The target is a Knr4/Smi1-like domain-containing protein from Bacillales.

Target sequence: MEIQKESIIYPIPDKNLITRVEESFEIKFPIDFTDFILKNNGAVPITGFFQYKSNRYVVDRFLCLLDNPGENDRGMYDIKVVFSQLDERIISDEDSTGAELVPFTALFAGNFVCLDYSESKTNPTICIWYNEDSGEFEPVTEKIADNVNDFLSMLEE

Starting nanobody (VHH), numbered sequentially along the chain: QWQLVESGGGLVQAGGSLRLSCTASGFTFRLSSFGWYRQTAGNEREWVAFINPYGGTIYADSVKGRFTISRDNAKNTVYLQMNSLKPEDTAVYYCATNPFTPDTPGVYWGQGTPVTVSS

Computed backbone of the complex, before any changes:
């Protein structure tokens, strides 16, 4: 997996920010995710597409973690900002206080690759969330990988 | 208001060339990725090409080597240079983008520009 180095969004998150995001979403980020975000915060991949079951998907960019996204000219790419914009279309339980799906990769044409915490708050799988098919409290997803490292290994030029 | 306006379509003989343009307004062009899609009657839109803010490009296999996507950030314009055109390239061509704003759907489309390739 290769990225455009100049596309990395600064500042790089520290452990305190990561912990605060985990507390806000009521989940734990797996180590392969935190290793990924620390190296590639919001980056645009050179290895920018993958195939899953006869379909091709184009990665627009990875999302980022920022302490103050409103004060950053790249703040629109912050994970918490994107999660808030997708609102009830990325949650299945209107009584939930945490996150079931955490978007971390924007696909071109409006879909997102997410950490899927629906079965575990500590060991998520990886899915595509389908924008046009999802409704309020009815997210439509398709599992594509068991973990972040397996997903990143699917990316190609 | 976000607007994508395609132009440059028309009638061309097989083997010929066309250049499509997509002029964008109402958002930050330099930070955005763009794509070209095409559609024939009764079929779903088919992805054709993609360009990111850093000049990286990806093409559908059916057009690779014949089509070139490019961008001019100073003119807020994306281009699709279509060479060695075939009758199978006949379609309405659409420009598309994902502006990251709260008021916009996940994909924003232009109105389309028709291309006809005659034998």
């Amino acid at each position: 997996m290769e990225i455009q180095k100049e596309s990395i969004i600064y500042p790089i998150p520290d452990k305190n920010l990561i912990t605060r995001v985990e507390e806000s979403f009521e989940i734990k980020f797996p180590i392969d995710f935190t290793d990924f975000i620390l190296k590639n915060n919001g980056a645009v991949p050179i290895t920018g597409f993958f195939q899953y079951k006869s379909n091709r998907y184009v990665v627009d960019r990875f999302l980022c973690l920022l302490d103050n996204p409103g004060e950053n000219d790249r703040g629109m790419y912050d994970i918490k900002v994107v999660f808030s914009q997708l609102d009830e279309r990325i949650i299945s339980d209107e009584d939930s206080t945490g996150a079931e799906l955490v978007p971390f990769t924007a696909l071109f044409a409006g879909n997102f690759v997410c950490l899927d915490y629906s079965e575990s708050k500590t060991n998520p799988t990886i899915c595509i969330w389908y924008n046009e098919d999802s409704g309020e409290f009815e997210p439509v997803t398709e599992k594509i990988a068991d973990n972040v490292n397996d997903f990143l290994s699917m990316l190609e030029e | 208001q976000w607007q994508l306006v395609e132009s440059g379509g028309g009638l061309v003989q097989a083997g010929g060339s066309l250049r499509l343009s997509c002029t964008a307004s109402g958002f930050t062009f330099r930070l955005s990725s763009f794509g070209w899609y095409r559609q024939t009657a009764g079929n779903e839109r088919e992805w054709v090409a993609f360009i990111n803010p850093y000049g990286g490009t990806i093409y559908a296999d059916s057009v690779k080597g014949r089509f070139t996507i490019s961008r001019d950030n100073a003119k807020n314009t994306v281009y699709l240079q279509m060479n060695s055109l075939k009758p199978e390239d006949t379609a309405v061509y659409y420009c598309a983008t994902n502006p990251f704003t709260p008021d916009t759907p996940g994909v924003y489309w232009g109105q389309g520009t028709p291309v006809t390739v005659s034998s």

None of these binders was made or assayed, so every structure and binding effect described is a prediction.

## Variant 1: F100T

The first change, F100T in the binder's CDR3, was predicted to destabilize the complex. In the starting design, F100 lay against a largely hydrophobic patch formed by target residues L63, M76, Y77, V82, A106 and F112. Threonine only grazed M76 and Y77. A short side chain carrying a hydroxyl was probably a poor match for this nonpolar surface, and no new contact appeared elsewhere to compensate. The starting design remained the incumbent.

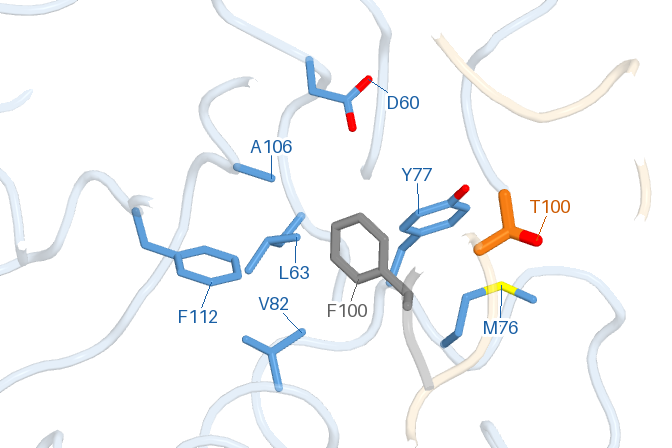
F100T, with the old side chain in gray, the new one in orange and target residues in blue, including M76, Y77, V82 and F112. Here and below, any dashes link polar atoms that lie close in one sampled model; the text follows the consensus of the predictions, so the two can differ.

## Variant 2: L31D

L31D, in CDR1, ranked higher than the starting design. The leucine had rested against target R74, where it could offer nonpolar contact but nothing to complement the positive charge. Aspartate formed a salt bridge with the same arginine. Because this was the only change, the gain belonged to position 31, and the charge pairing was its likeliest source. The D31 variant became the incumbent.

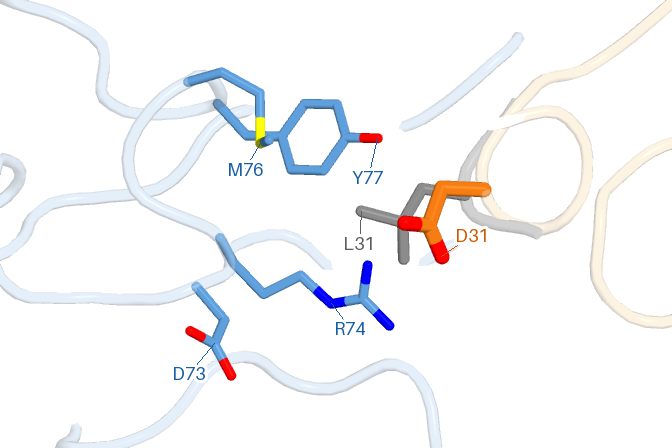
L31D beside target residues D73, R74, M76 and Y77.

## Variant 3: Y54T/F100M

Combining Y54T in CDR2 with F100M in CDR3 gave a design far inferior by the score. Y54 had covered Q4, E6 and S7 near the target's N terminus, along with V44, whereas threonine reached only Q4. At binder position 100, methionine kept target Y77 and F112 but gave up the rest of the hydrophobic patch. Two separate parts of the interface thus lost an aromatic ring at once, and the cost could not be divided between them. Neither change was kept.

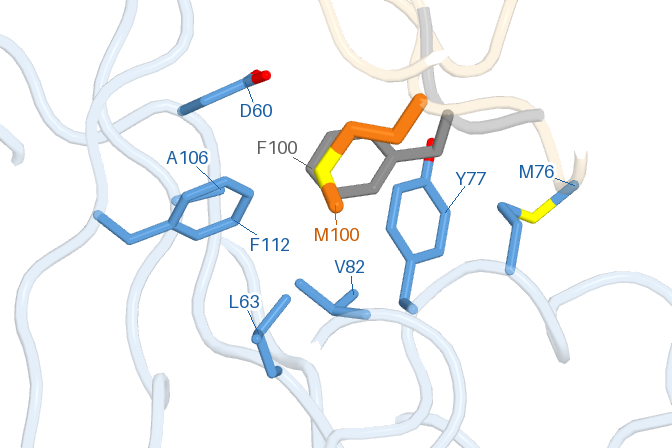
The F100M change, with target residues including L63, M76, Y77, V82 and F112.

## Variant 4: N52M

The CDR2 change N52M was expected to hurt binding. Asparagine had only brushed target V44, and the longer methionine reached P45, G48 and F49. Elsewhere, binder W47 shifted from target V58 to R56, and binder N98 gained packing and a hydrogen bond with target A109. However, binder Y37 lost target F108, and binder I58 lost target G48. Making room for methionine may have disturbed the neighboring packing by more than the new contacts were worth. The incumbent kept N52.

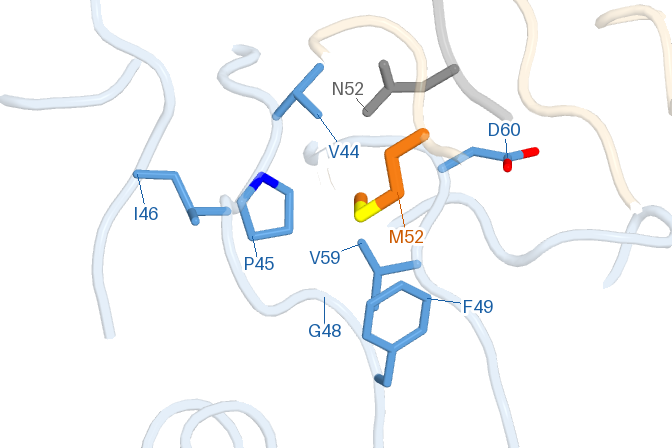
N52M among target residues V44, P45, G48 and F49.

## Variant 5: F50M/A96L

F50M/A96L, which altered CDR2 and the base of CDR3, ranked lower than the incumbent. Methionine touched the same target residues as F50, namely V58 and F108. Leucine turned the marginal contact of A96 with target F108 into packing against F108 and A109. Meanwhile, binder I58 came away from target F49, and binder N98 from F108. A flexible chain may have been a poor substitute for the flat ring, or the leucine may have crowded its neighbors; the pair did not distinguish these possibilities. Both changes were dropped.

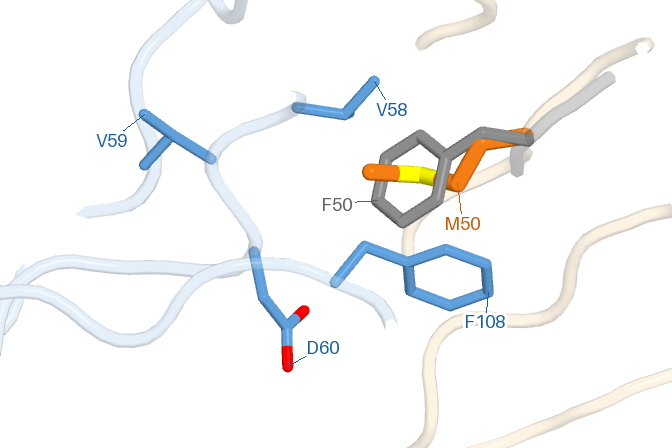
F50M facing target residues V58, V59, D60 and F108.

## Variant 6: F100I

With F100I in CDR3, the design ranked about level with the incumbent. Of the target patch that phenylalanine had covered, isoleucine retained only Y77. Binder N98, though, gained packing on target A109 and a hydrogen bond to the backbone of G110.

Threonine, also branched at the beta carbon, had fared worse here. Isoleucine's wholly nonpolar side chain, the new N98 contacts, or both may have made the difference. An aromatic ring was evidently not indispensable in this setting, but with no advantage to replacing it, F100 stayed.

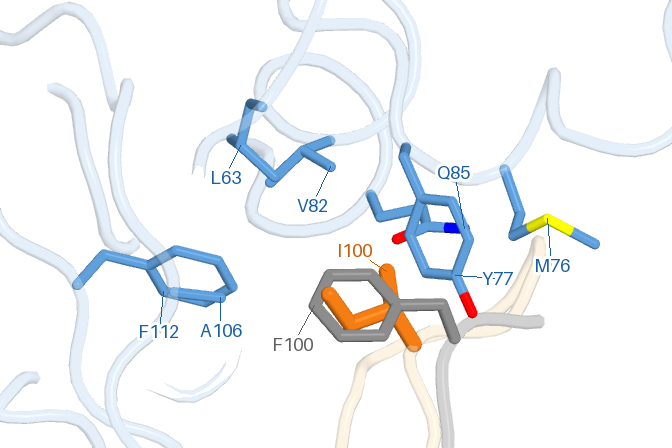
F100I with the surrounding target residues, including M76, Y77, V82, Q85 and F112.

## Variant 7: R30S/P102L

R30S in CDR1 and P102L in CDR3 were together predicted to stabilize the complex. Neither arginine nor serine at position 30 made a lasting contact with the target. P102 had only skimmed target Q85, whereas L102 lay against M76 and formed a backbone hydrogen bond to Q85. Replacing proline frees a backbone NH and relaxes the local geometry, which may have helped the loop settle.

Binder N98 also engaged target A109 and the G110 backbone, and binder P105 met Q85, although F100 lost target L63. These contacts pointed toward P102L, but an indirect contribution from R30S could not be excluded. Both changes passed into the new incumbent.

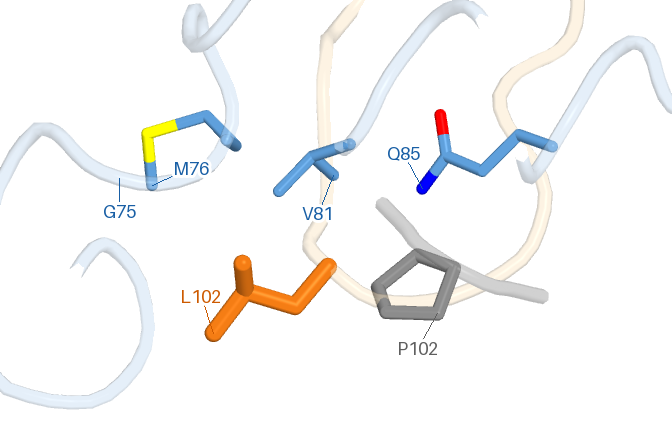
P102L near target residues G75, M76, V81 and Q85.

## Variant 8: S33M

S33M, in CDR1, was inferior by the score. The serine had hydrogen-bonded to target D60 while sitting against F108. Methionine touched V58, D60 and F108, but could not supply that hydrogen bond. CDR3 shifted too: L102 traded target M76 for Q85, P105 lost Q85, and V107 picked up F108. The likely problem was a bulkier, nonpolar group beside a carboxylate that had previously been paired with a small hydroxyl. S33 was retained.

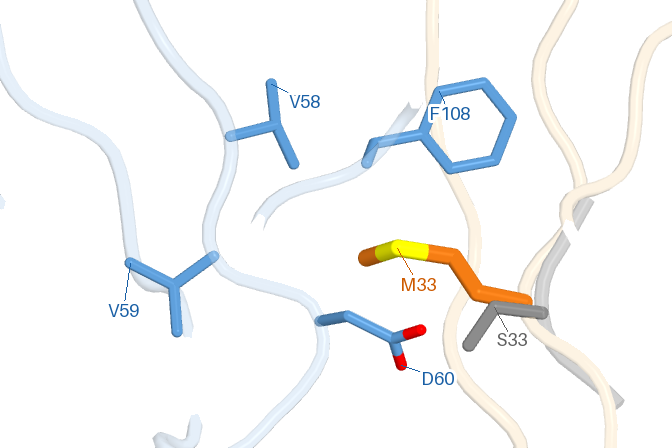
S33M next to target residues V58, V59, D60 and F108.

## Variant 9: P105T

Replacing another CDR3 proline, P105T, was expected to help binding. The direct contact actually became lighter, since proline had rested on target Q85 and threonine only grazed Q85 and L86. Nearby, binder L102 moved from target M76 to G70. These contacts did not explain the gain, although release of the proline's backbone constraint may have allowed a more comfortable loop conformation. T105 was carried forward in the new incumbent.

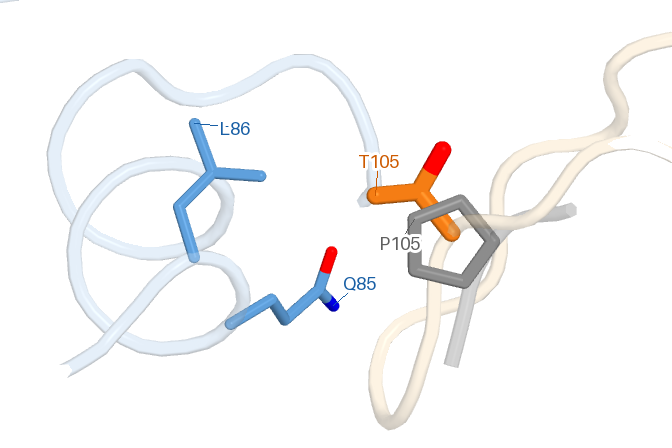
P105T alongside target residues Q85 and L86.

## Variant 10: Y54D/F100Y

The CDR2 and CDR3 pair Y54D/F100Y was predicted to destabilize the complex substantially. D54 made no persistent target contact, abandoning the surface of Q4, E6, S7 and V44, and its charge may also have been unwelcome near E6. Y100 held on to target M76, Y77 and F112 but lost V82 and A106, perhaps because the added hydroxyl fitted poorly among nonpolar side chains. Binder F50 gained a contact with target D60. Either change could have accounted for much of the drop, and the incumbent stood.

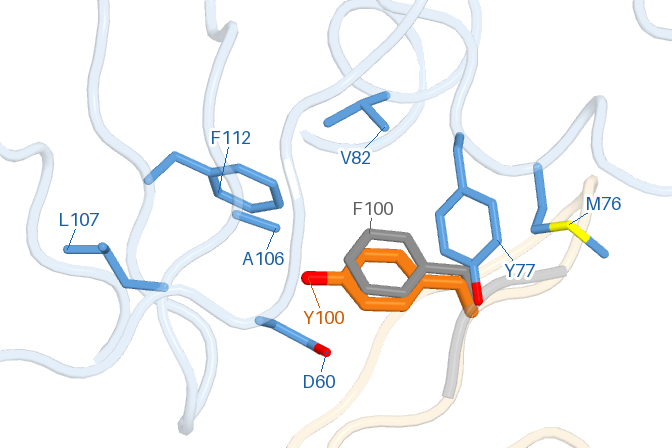
F100Y against target residues including M76, Y77, V82, A106 and F112.

## Variant 11: P99Y/L102F

Two CDR3 changes, P99Y/L102F, left the ranking essentially unchanged. Position 99 had no stable partner on the target before or after. F102 preserved the leucine's contacts with target G70 and G75 and its backbone hydrogen bond to Q85, while extending to P69 and M76.

Binder W47 and Y59 engaged target R56, and N98 hydrogen-bonded to target D60, but S33 lost its packing on F108 and N98 its packing on A109. The broader set of contacts brought no net predicted benefit, so the incumbent kept P99 and L102.

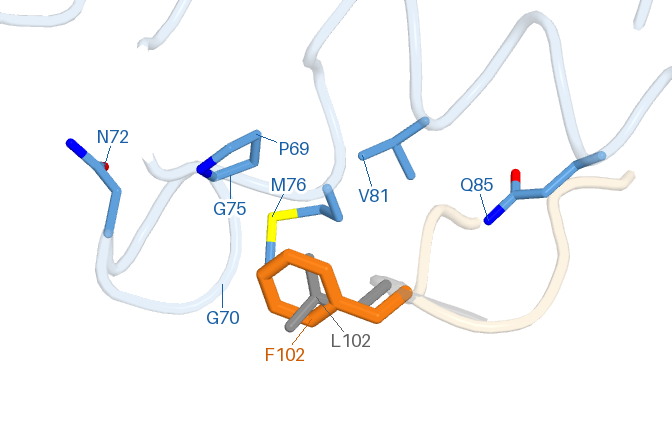
L102F with target residues including P69, G70, G75, M76 and Q85.

## Variant 12: N52I/F100M

N52I in CDR2, together with F100M in CDR3, ranked far lower. Where N52 had brushed target V44, isoleucine came near V44, P45, I46, V58 and V59 without seating firmly on any. M100 retained target M76, Y77 and F112 but not V82 or A106.

Binder D31 and L102 picked up some packing, while W47, I58 and N98 lost their contacts with target V58, G48 and A109, respectively. The W47 and I58 losses echoed N52M, suggesting that a larger hydrophobic residue at 52 unsettled this region. F100M had now appeared in two large declines, but never alone, so its share was uncertain. Neither change was adopted.

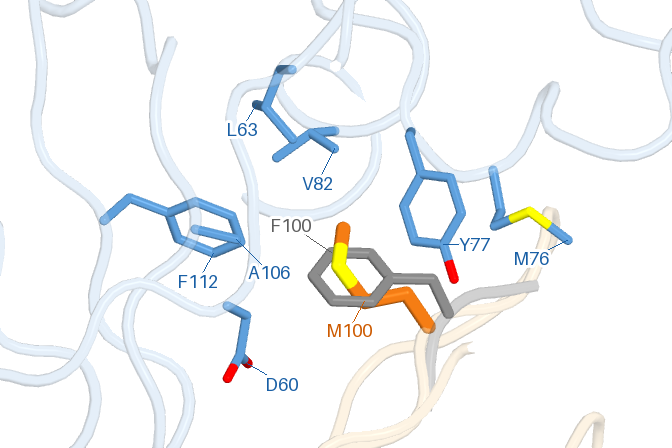
F100M amid target residues including M76, Y77, V82, A106 and F112.

## Variant 13: S33H

S33H in CDR1 was expected to hurt binding severely. Histidine lay against target D60 and F108 and hydrogen-bonded to the D60 backbone in place of the serine's original bond. Binder N98 lost its packing on target F108 and A109 and its hydrogen bond to G110. New contacts arose from binder T104 to target F112 and from T105 to N131, but did not make up the deficit. Taken with S33M, this suggested that space at position 33 was limited, even for a side chain capable of hydrogen bonding. The incumbent was unchanged.

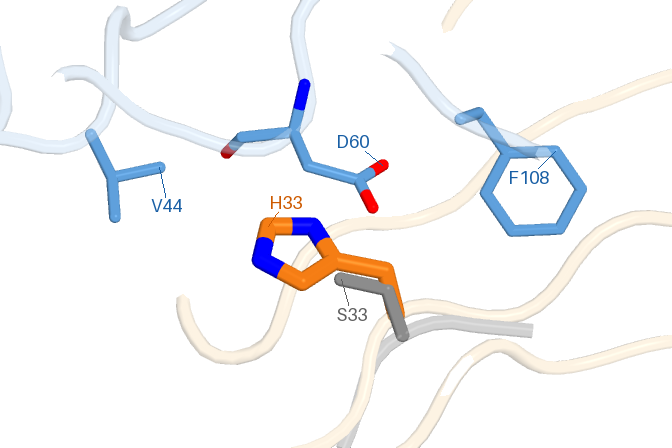
S33H beside target residues V44, D60 and F108.

## Variant 14: D31E/Y54L

By the score, D31E/Y54L, spanning CDR1 and CDR2, was inferior to the incumbent. Glutamate maintained the salt bridge to target R74. Leucine at 54 touched only target Q4, losing E6, S7 and V44, much as threonine had. Loss of the tyrosine's broad face was therefore the more plausible cause, although the longer, more flexible acid at 31 might have carried its own cost. D31 and Y54 both stayed.

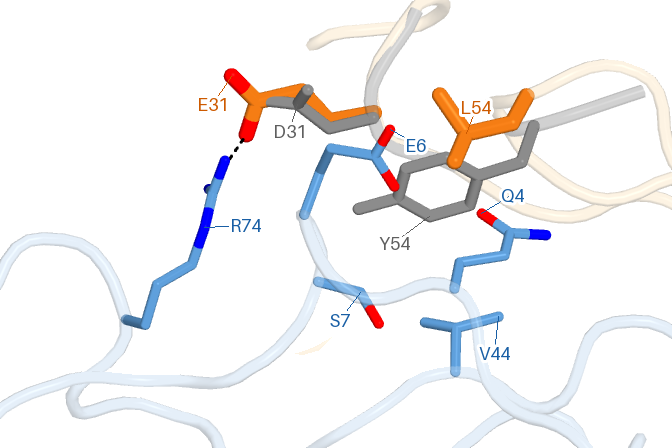
Y54L and D31E, with target residues Q4, E6, S7, V44 and R74.

## Variant 15: S32N/T104G

S32N in CDR1 with T104G in CDR3 proved superior by the score. Little changed at either site: position 32 still had no consistent target contact, and position 104 still only skimmed Q85. Farther away, binder W47 packed against target R56, the backbone of binder Y59 hydrogen-bonded to R56, and N98 bonded to the backbone of target A109, while L102 lost target G70. Glycine's conformational freedom may have let the binder seat differently, but the effect appeared indirect and neither change was isolated. Both were kept.

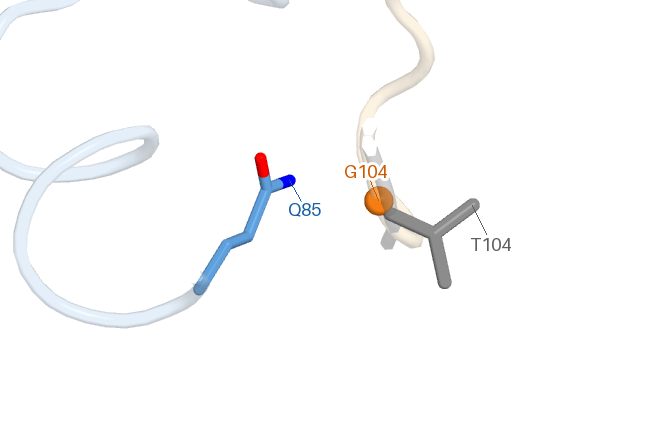
T104G next to target residue Q85.

## The final design and what the predictions favor

Variant 15 was the best design overall. It carried R30S/L31D/S32N/P102L/T104G/P105T, ranked far higher than the start and had a confidently predicted interface.

Final sequence: QWQLVESGGGLVQAGGSLRLSCTASGFTFSDNSFGWYRQTAGNEREWVAFINPYGGTIYADSVKGRFTISRDNAKNTVYLQMNSLKPEDTAVYYCATNPFTLDGTGVYWGQGTPVTVSS

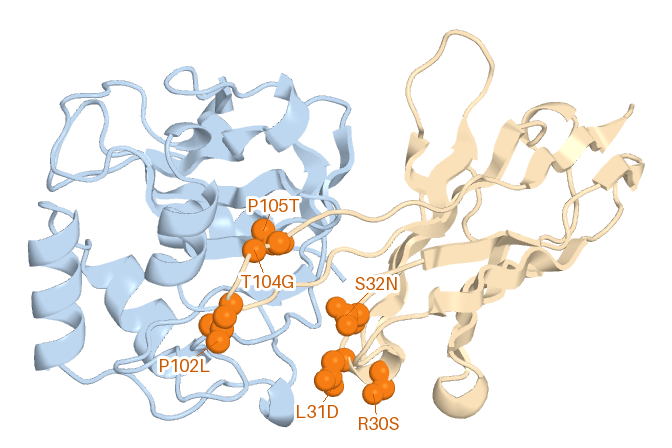
The whole final complex, with the target in pale blue, the binder in pale orange and side chains that differ from the start as orange spheres.

The predictions favored a binder that covered the target's nonpolar surfaces with hydrophobic, mostly aromatic side chains. Binder F100 occupied the patch of M76, Y77, V82, A106 and F112; isoleucine was tolerated there, whereas threonine ranked lower. Y54 spanned target Q4, E6, S7 and V44, and every variant replacing it lost ground, though always with a second change present. Binder Y37, W47, F50, I58, A96 and V107 together covered the surface around target G48, F49, V58, F108 and A109.

Among polar positions, the favored pattern was an acid at binder 31 facing target R74, a small hydrogen-bonding serine at 33 facing D60, and asparagine retained at 52. The final model also paired binder D61 and the Y59 backbone with target R56, and N98 with the backbone of A109 and G110, though those binder positions were never varied. In CDR3, the backbones of T101 and L102 hydrogen-bonded to target Q85, and the higher-ranking designs had lost the prolines at 102 and 105.

The predictions argued against bulk at 33, larger hydrophobic residues at 52, a small polar residue at 100 and, less directly, giving up the ring at 54. Extra contact from a larger side chain was generally not favored when it displaced an existing hydrogen bond or the packing of its neighbors.